A protein surface that mixes positive charges with aromatic rings asks two things of a binder. Arginine and lysine need water or polar partners at their tips, while the rings offer flat faces for nonpolar packing. This site, on a glutaredoxin family protein from Mycobacteroides, puts both chemistries side by side.

The target sequence: MSDIVIYTSLVCHRCRAVKWHLDKLGVEYKEVRADLDAEARDLLLVKGYREVPVTRIGEEWIDGYRPDDLGAAVAALKGAA

The starting design, a 66-residue minibinder: SSMFDRLVNYAIRRFKKFGIPVDRSEIRTAEDFFDAGMAGMKRAGSGDDAAMNFLVNMQDRILAHQ

Backbone model:
Amino acid sequence: MSDIVIYTSLVCHRCRAVKWHLDKLGVEYKEVRADLDAEARDLLLVKGYREVPVTRIGEEWIDGYRPDDLGAAVAALKGAA
Amino acid sequence: SSMFDRLVNYAIRRFKKFGIPVDRSEIRTAEDFFDAGMAGMKRAGSGDDAAMNFLVNMQDRILAHQ
Repeated sequence: MSDIVIYTSLVCHRCRAVKWHLDKLGVEYKEVRADLDAEARDLLLVKGYREVPVTRIGEEWIDGYRPDDLGAAVAALKGAA
Repeated sequence: SSMFDRLVNYAIRRFKKFGIPVDRSEIRTAEDFFDAGMAGMKRAGSGDDAAMNFLVNMQDRILAHQ
């Protein structure tokens, strides 16, 4: 199970911003296209997320482009190792 | 000029203050704008969150007028 997963869609400028930020932080992540993956879409809806991007970092879930929250979650994940 | 043109020209002036040159001639659509902004940030070697926040917010404004 990947430690970092970003849920995206085909046309999504905020998704591109989140991927840019994760790349800058130097972390590896898996991208899941929620517009092509019904199980992923349903998971997001059950959790109350109606729009992408949604990023899971360890056990943290972050919606939208929120660079401070993304950075803090990455730091927490690395610190727990 | 159109609202699209005004927003794009404004955004380019602001990117210049970030040190991010963007070529207006490469921007015909809202998608071109975001691509041009990303390319400009890459060329400048800037990882500035403020510039990315500005790019994201300007894309929202441009799309609202499409």

The target presents H13, R14, R16, A17, W20, H21, K24 and P67 on helices and Y65 on a loop, and the binder meets them mainly with its second and third helices. All structures and binding effects here are predictions, with no measurements behind them. Each candidate is made from, and compared with, the best design so far, called the parent.

Q: What happens with N to T at position 53 and H to N at position 65?

A: The modelled interface improves, and both substitutions are kept. On the binder's third helix, N53 only grazes target Y65, while T53 grazes target P67 as well. Binder position 65 has no stable contact in either form. Such faint contacts do not explain the gain, and neither substitution can be credited alone.

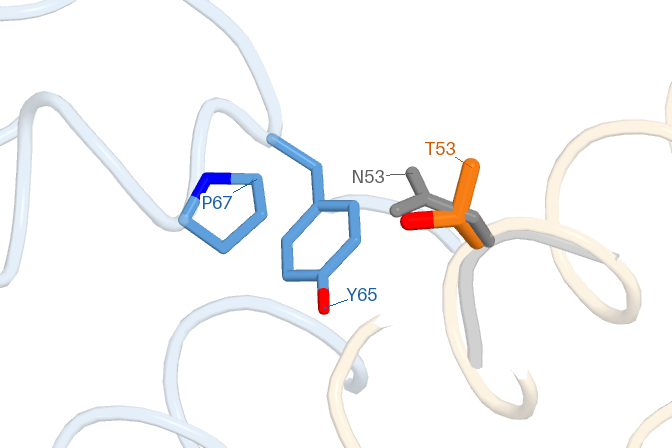
N to T at position 53 near target Y65 and P67, with the old side chain gray, the new one orange and target residues blue. Throughout, dashed lines are the polar contacts of just the one model drawn; the text goes by what most predictions agree on, which may be fewer bonds.

Q: What about V to R at position 56 with Q to R at position 59?

A: The modelled interface deteriorates sharply. In the parent's third helix, V56 rests against target R14 and Y65, and Q59 against target H13. The candidate cannot be placed reliably, so its contacts are unknown, though repulsion between the added arginines and target R14 and R16 is plausible.

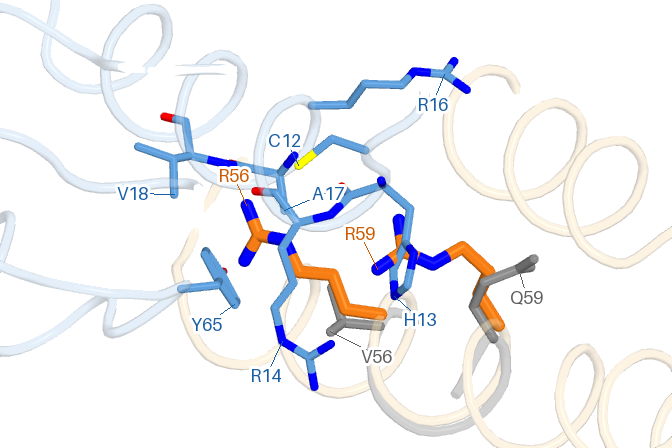
Arginines at positions 56 and 59, overlaid on the parent's pose near target H13, R14, R16 and Y65.

Q: How does D to T at position 49 fare?

A: It improves the modelled interface and joins the parent. On the third helix, D49 hydrogen-bonds to target H21 and forms a salt bridge with K24, but also sits near the target's negatively charged D68. Threonine gives up those bonds and stays against target P67, while binder T53 gains a hydrogen bond to target Y65. Relief from repulsion may outweigh the lost attractions.

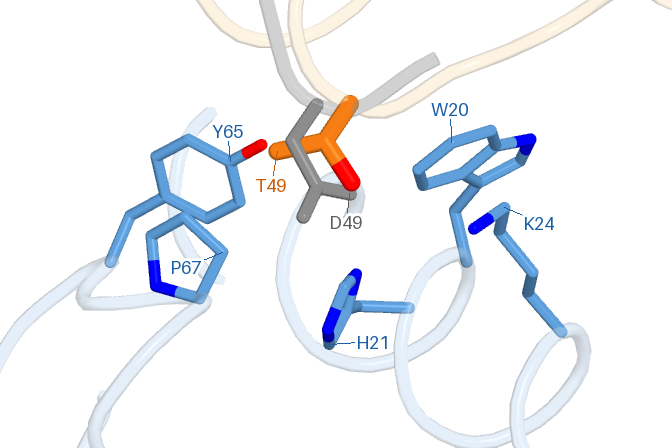
D to T at position 49, with target H21, K24, Y65 and P67.

Q: What follows from M to Q at position 38 plus Q to T at position 59?

A: The modelled interface is about the same, so the parent stays. Position 38, on the second helix, trades packing against target W20 for a hydrogen bond to R16, perhaps an even exchange. Binder T59 lies against target H13, as glutamine does.

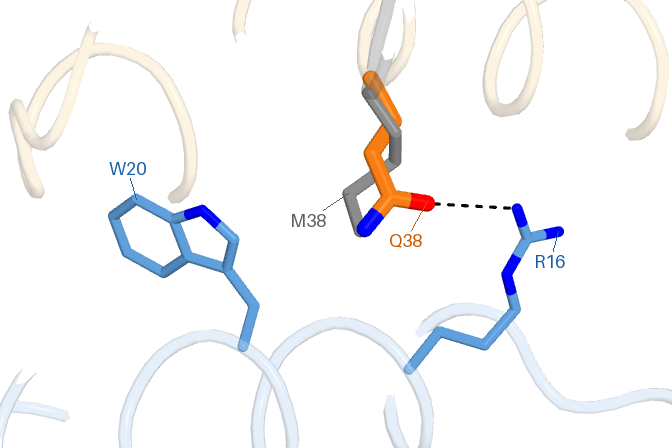
M to Q at position 38, with target R16 and W20.

Q: And T to D at position 49 with T to E at position 53?

A: This pair makes the modelled interface deteriorate. Aspartate recovers its bonds to target H21 and K24, while glutamate touches target Y65 without threonine's hydrogen bond. That loss, or the added negative charge in the region of target D68, could be responsible.

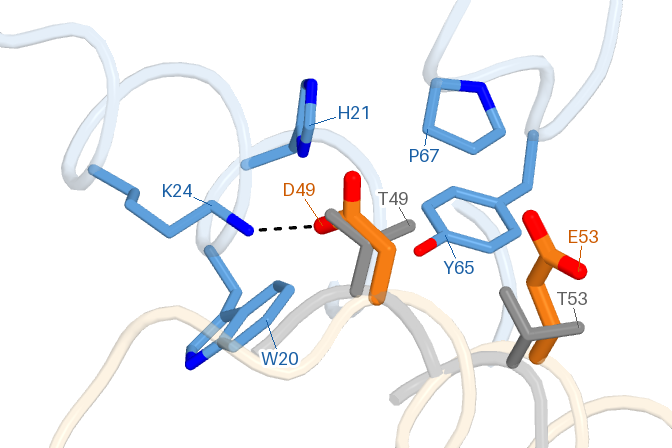
T to D at position 49 and T to E at position 53, with target H21, K24 and Y65.

Q: What does M to I at position 52 do?

A: The modelled interface deteriorates greatly. From the third helix, M52 reaches target A17, W20 and Y65. Isoleucine misses Y65, and binder D60 loses its hydrogen bond to target H13, although new contacts appear elsewhere. A shorter side chain that branches near the backbone probably cannot follow flexible methionine's path.

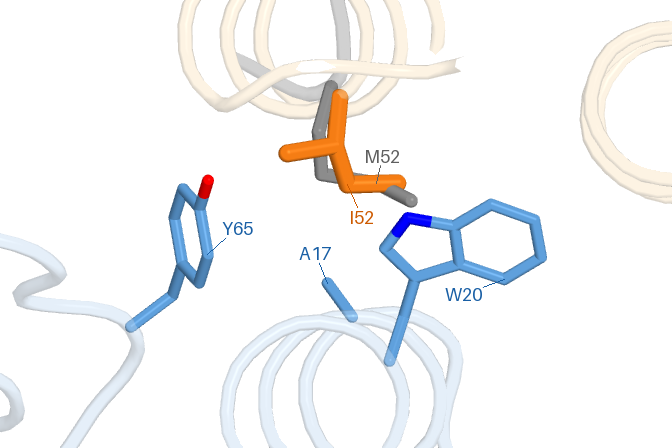
M to I at position 52, with target A17, W20 and Y65.

Q: How about M to L at position 38 and M to Q at position 41?

A: Here the modelled interface deteriorates. Both methionines sit on the second helix and lean on target W20. Leucine keeps that contact, but glutamine only brushes the ring. Poorer coverage of the tryptophan is one possibility, though this candidate cannot separate the substitutions.

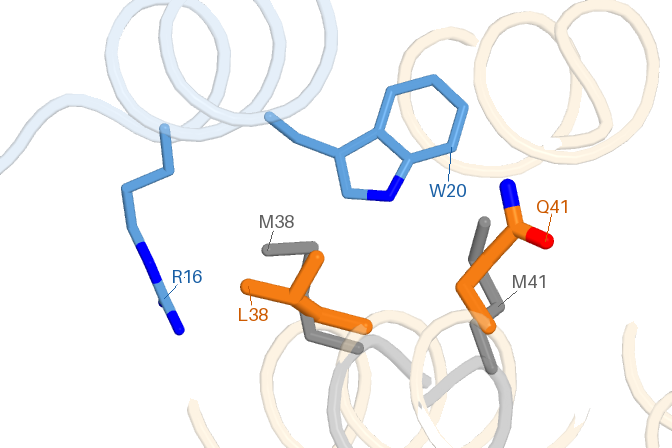
M to L at position 38 and M to Q at position 41, with target R16 and W20.

Q: What comes of T to D at position 49 with Q to N at position 59?

A: A large deterioration of the modelled interface. Aspartate again bonds to target H21 and K24 while approaching D68, and binder T53 loses its hydrogen bond to target Y65. Asparagine still meets target H13. This fits the earlier preference for threonine at position 49, although the shorter residue at 59 may contribute.

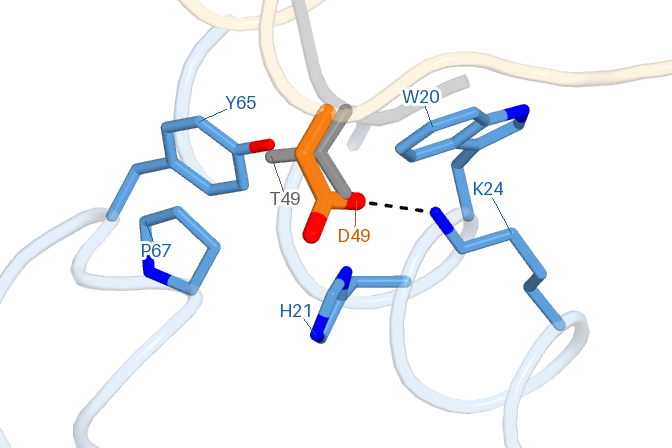
T to D at position 49, with target H21, K24, Y65 and P67.

Q: What happens with F to Y at position 34 and G to K at position 47?

A: The modelled interface improves, making this candidate the parent. On the second helix, tyrosine keeps phenylalanine's packing against target H13 and R16 and adds a hydrogen bond to the H13 backbone. In a binder loop, G47 merely skims target W20 and K24, whereas K47 lies against K24 and forms a backbone hydrogen bond with it. Binder T49 also gains a hydrogen bond to K24. Either substitution could account for the gain.

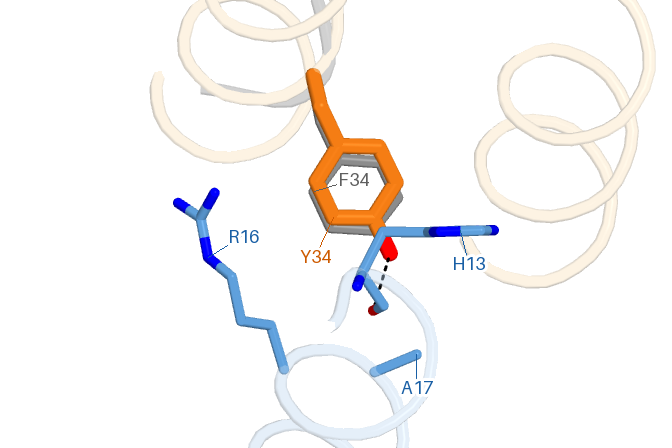
F to Y at position 34, with target H13, R16 and A17.

Q: What about Y to F at position 34 with V to W at position 56?

A: The modelled interface deteriorates severely. Where valine touches target Y65, tryptophan spreads across target R14, A17, P53, G64 and Y65. Meanwhile, binder residue 34 shifts from target R16 to R14, and hydrogen bonds from binder positions 34, 47 and 53 disappear. The bulky ring may gain its contacts by pushing the binder out of position.

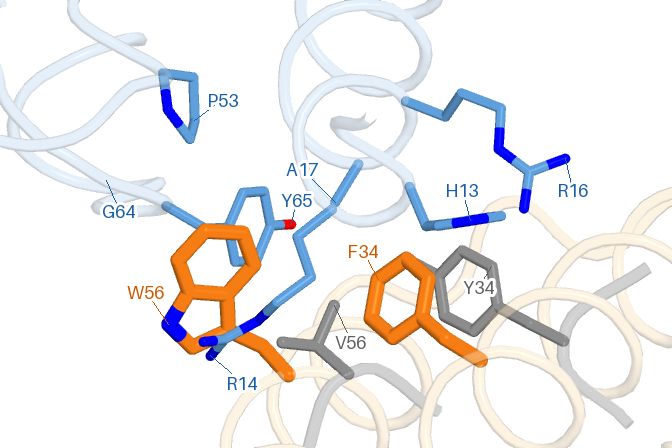
V to W at position 56 and Y to F at position 34, with target H13, R14, R16 and Y65.

Q: How does Y to H at position 34 fare?

A: With histidine, the modelled interface deteriorates. It still meets target H13 and R16 but lacks the bond to the H13 backbone, and binder M38 and T53 lose some packing. Its smaller, more polar ring may cover this patch less well.

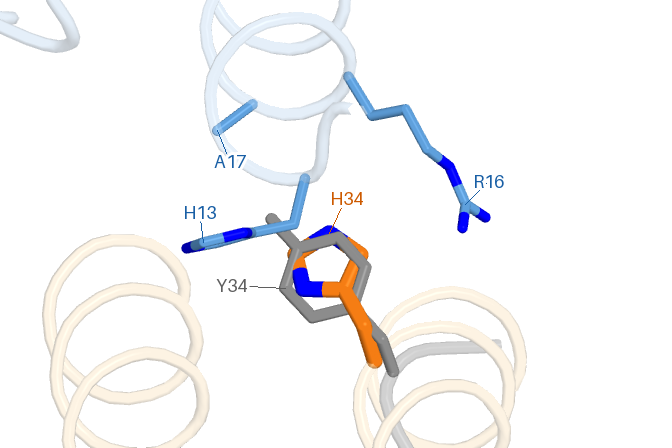
Y to H at position 34, with target H13, R16 and A17.

Q: And K to H at position 47 together with D to F at position 60?

A: The modelled interface deteriorates steeply. Histidine preserves the loop's contacts with target K24. On the third helix, however, D60 supplies a hydrogen bond to target H13 and a salt bridge to R14, while phenylalanine hardly reaches R14. Losing the carboxylate is the likelier cause.

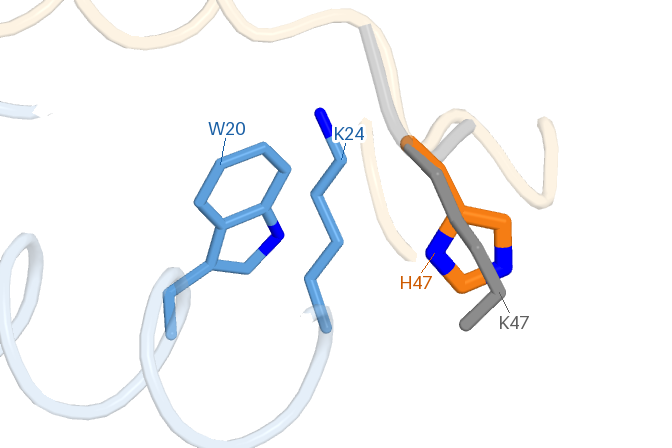
K to H at position 47, with target W20 and K24.

Q: What does M to Q at position 41 do alone?

A: It leaves the modelled interface essentially unchanged and is not kept. Packing against target W20 fades to a light touch, apparently at little cost. The earlier setback with this substitution therefore points to leucine at position 38, or to the combination.

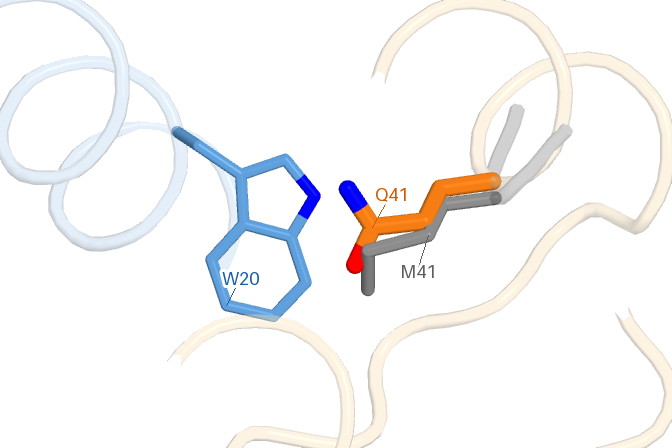
M to Q at position 41, with target W20.

Q: What does Y to F at position 34 do alone?

A: The modelled interface holds roughly steady, and the parent retains tyrosine. Phenylalanine loses the backbone hydrogen bond but still lies against target H13 and R16, so the hydroxyl seems dispensable. This suggests that binder K47 drove the earlier gain, and that W56 was the main liability in its pair.

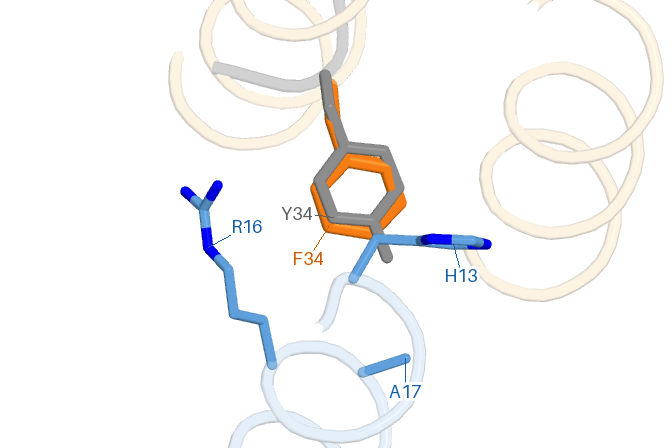
Y to F at position 34, with target H13, R16 and A17.

Q: What follows from K to Y at position 47 and D to E at position 60?

A: Together they make the modelled interface deteriorate greatly. Tyrosine maintains the contacts with target K24. Glutamate keeps the salt bridge to target R14 but drops the hydrogen bond to H13. Length may matter as well as charge at position 60, although the tyrosine cannot be cleared.

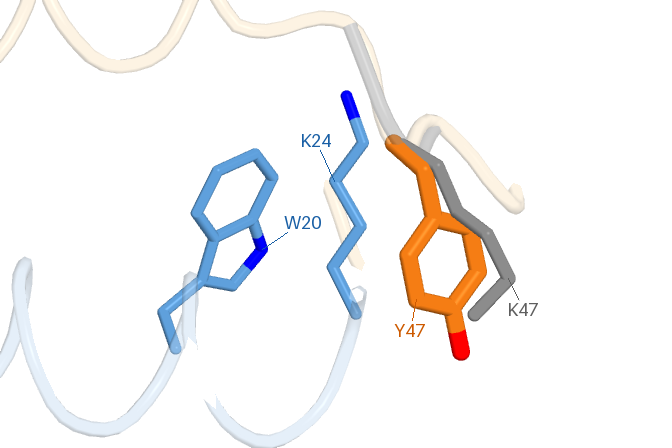
K to Y at position 47, with target W20 and K24.

Q: How about M to L at position 52?

A: The modelled interface deteriorates sharply. Leucine touches target A17, W20 and Y65 just as methionine does, so the contacts do not explain the result. Taken with isoleucine, it suggests a need for methionine's long, unbranched shape.

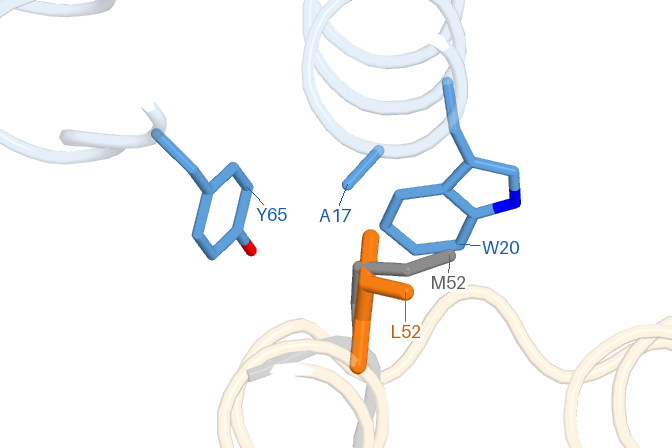
M to L at position 52, with target A17, W20 and Y65.

Q: What happens when K to Y at position 47 accompanies M to I at position 52?

A: The modelled interface undergoes a large deterioration. No dependable placement emerges, leaving the fate of the parent's contacts with target K24, A17, W20 and Y65 unknown. Isoleucine was already very costly alone in an earlier parent.

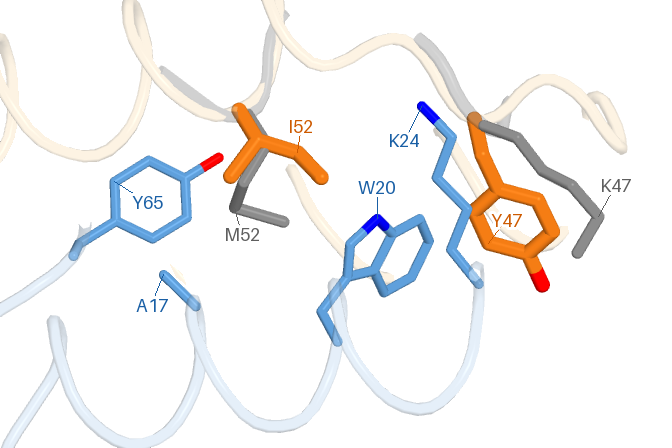
M to I at position 52 and K to Y at position 47, with target A17, W20, K24 and Y65.

Q: What comes of D to Q at position 60 with L to N at position 63?

A: The modelled interface deteriorates heavily. Neutral glutamine loses aspartate's bonds to target H13 and R14 and only grazes the arginine. Position 63, further along the third helix, skims target H13 either way, so suspicion falls mainly on position 60.

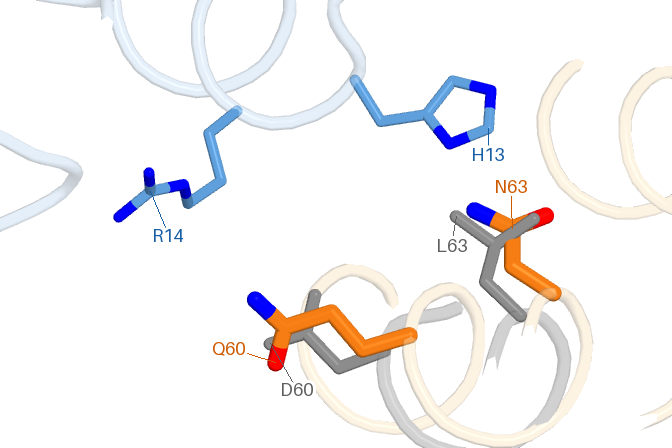
D to Q at position 60 and L to N at position 63, with target H13 and R14.

Q: How do T to V at position 49 and M to V at position 52 fare?

A: The modelled interface deteriorates by a wide margin. Binder V49 adds packing against target W20 and K24 but lacks threonine's hydrogen bond to K24. Binder V52 falls short of target A17, and binder Y34 loses its contact with R16 and its bond to the H13 backbone. The result fits the other replacements of M52, though both substitutions may contribute.

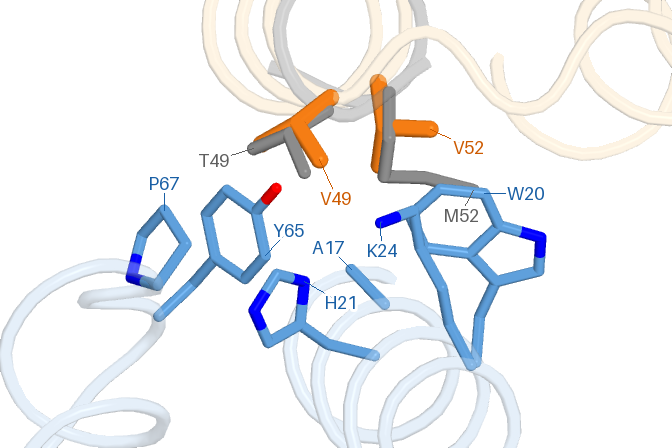
T to V at position 49 and M to V at position 52, with target A17, W20, K24 and Y65.

The best design overall is the candidate that introduced Y34 and K47, which also inherits binder T49, T53 and N65. Its modelled interface is greatly improved over the start and is predicted with confidence.

Its sequence: SSMFDRLVNYAIRRFKKFGIPVDRSEIRTAEDFYDAGMAGMKRAGSKDTAAMTFLVNMQDRILANQ

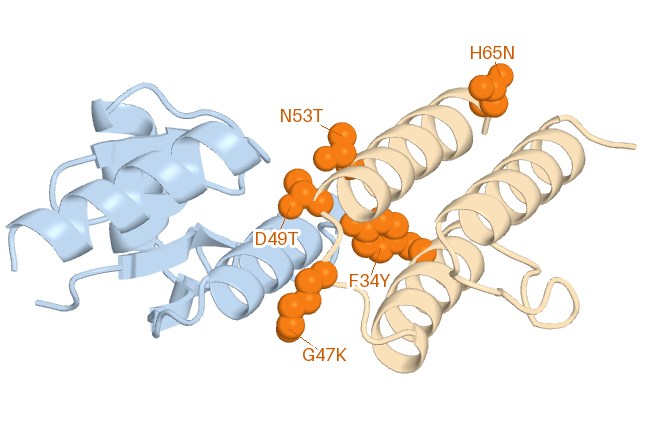
The final complex, with the target pale blue, the binder pale orange and side chains that differ from the start as orange spheres.

For this target, the predictions favor a nonpolar center with polar partners on either side. The clearest preference is methionine at binder position 52, against target A17, W20 and Y65. Aspartate at 60 appears to anchor target H13 and R14, although it was only replaced alongside other substitutions. Neutral threonine is favored over aspartate at 49, and tyrosine or phenylalanine over histidine at 34. Lysine at 47 probably helps beside target K24, and threonine at 53 offers a hydrogen bond to target Y65. Binder D35 pairs with target R16 but was never varied, while position 41 tolerates glutamine.

The predictions argue against branched side chains at binder position 52 and negative charge near target D68. Less certainly, since the evidence comes from paired substitutions, they also favor keeping methionine over leucine at 38 and a compact valine over tryptophan or arginine at 56.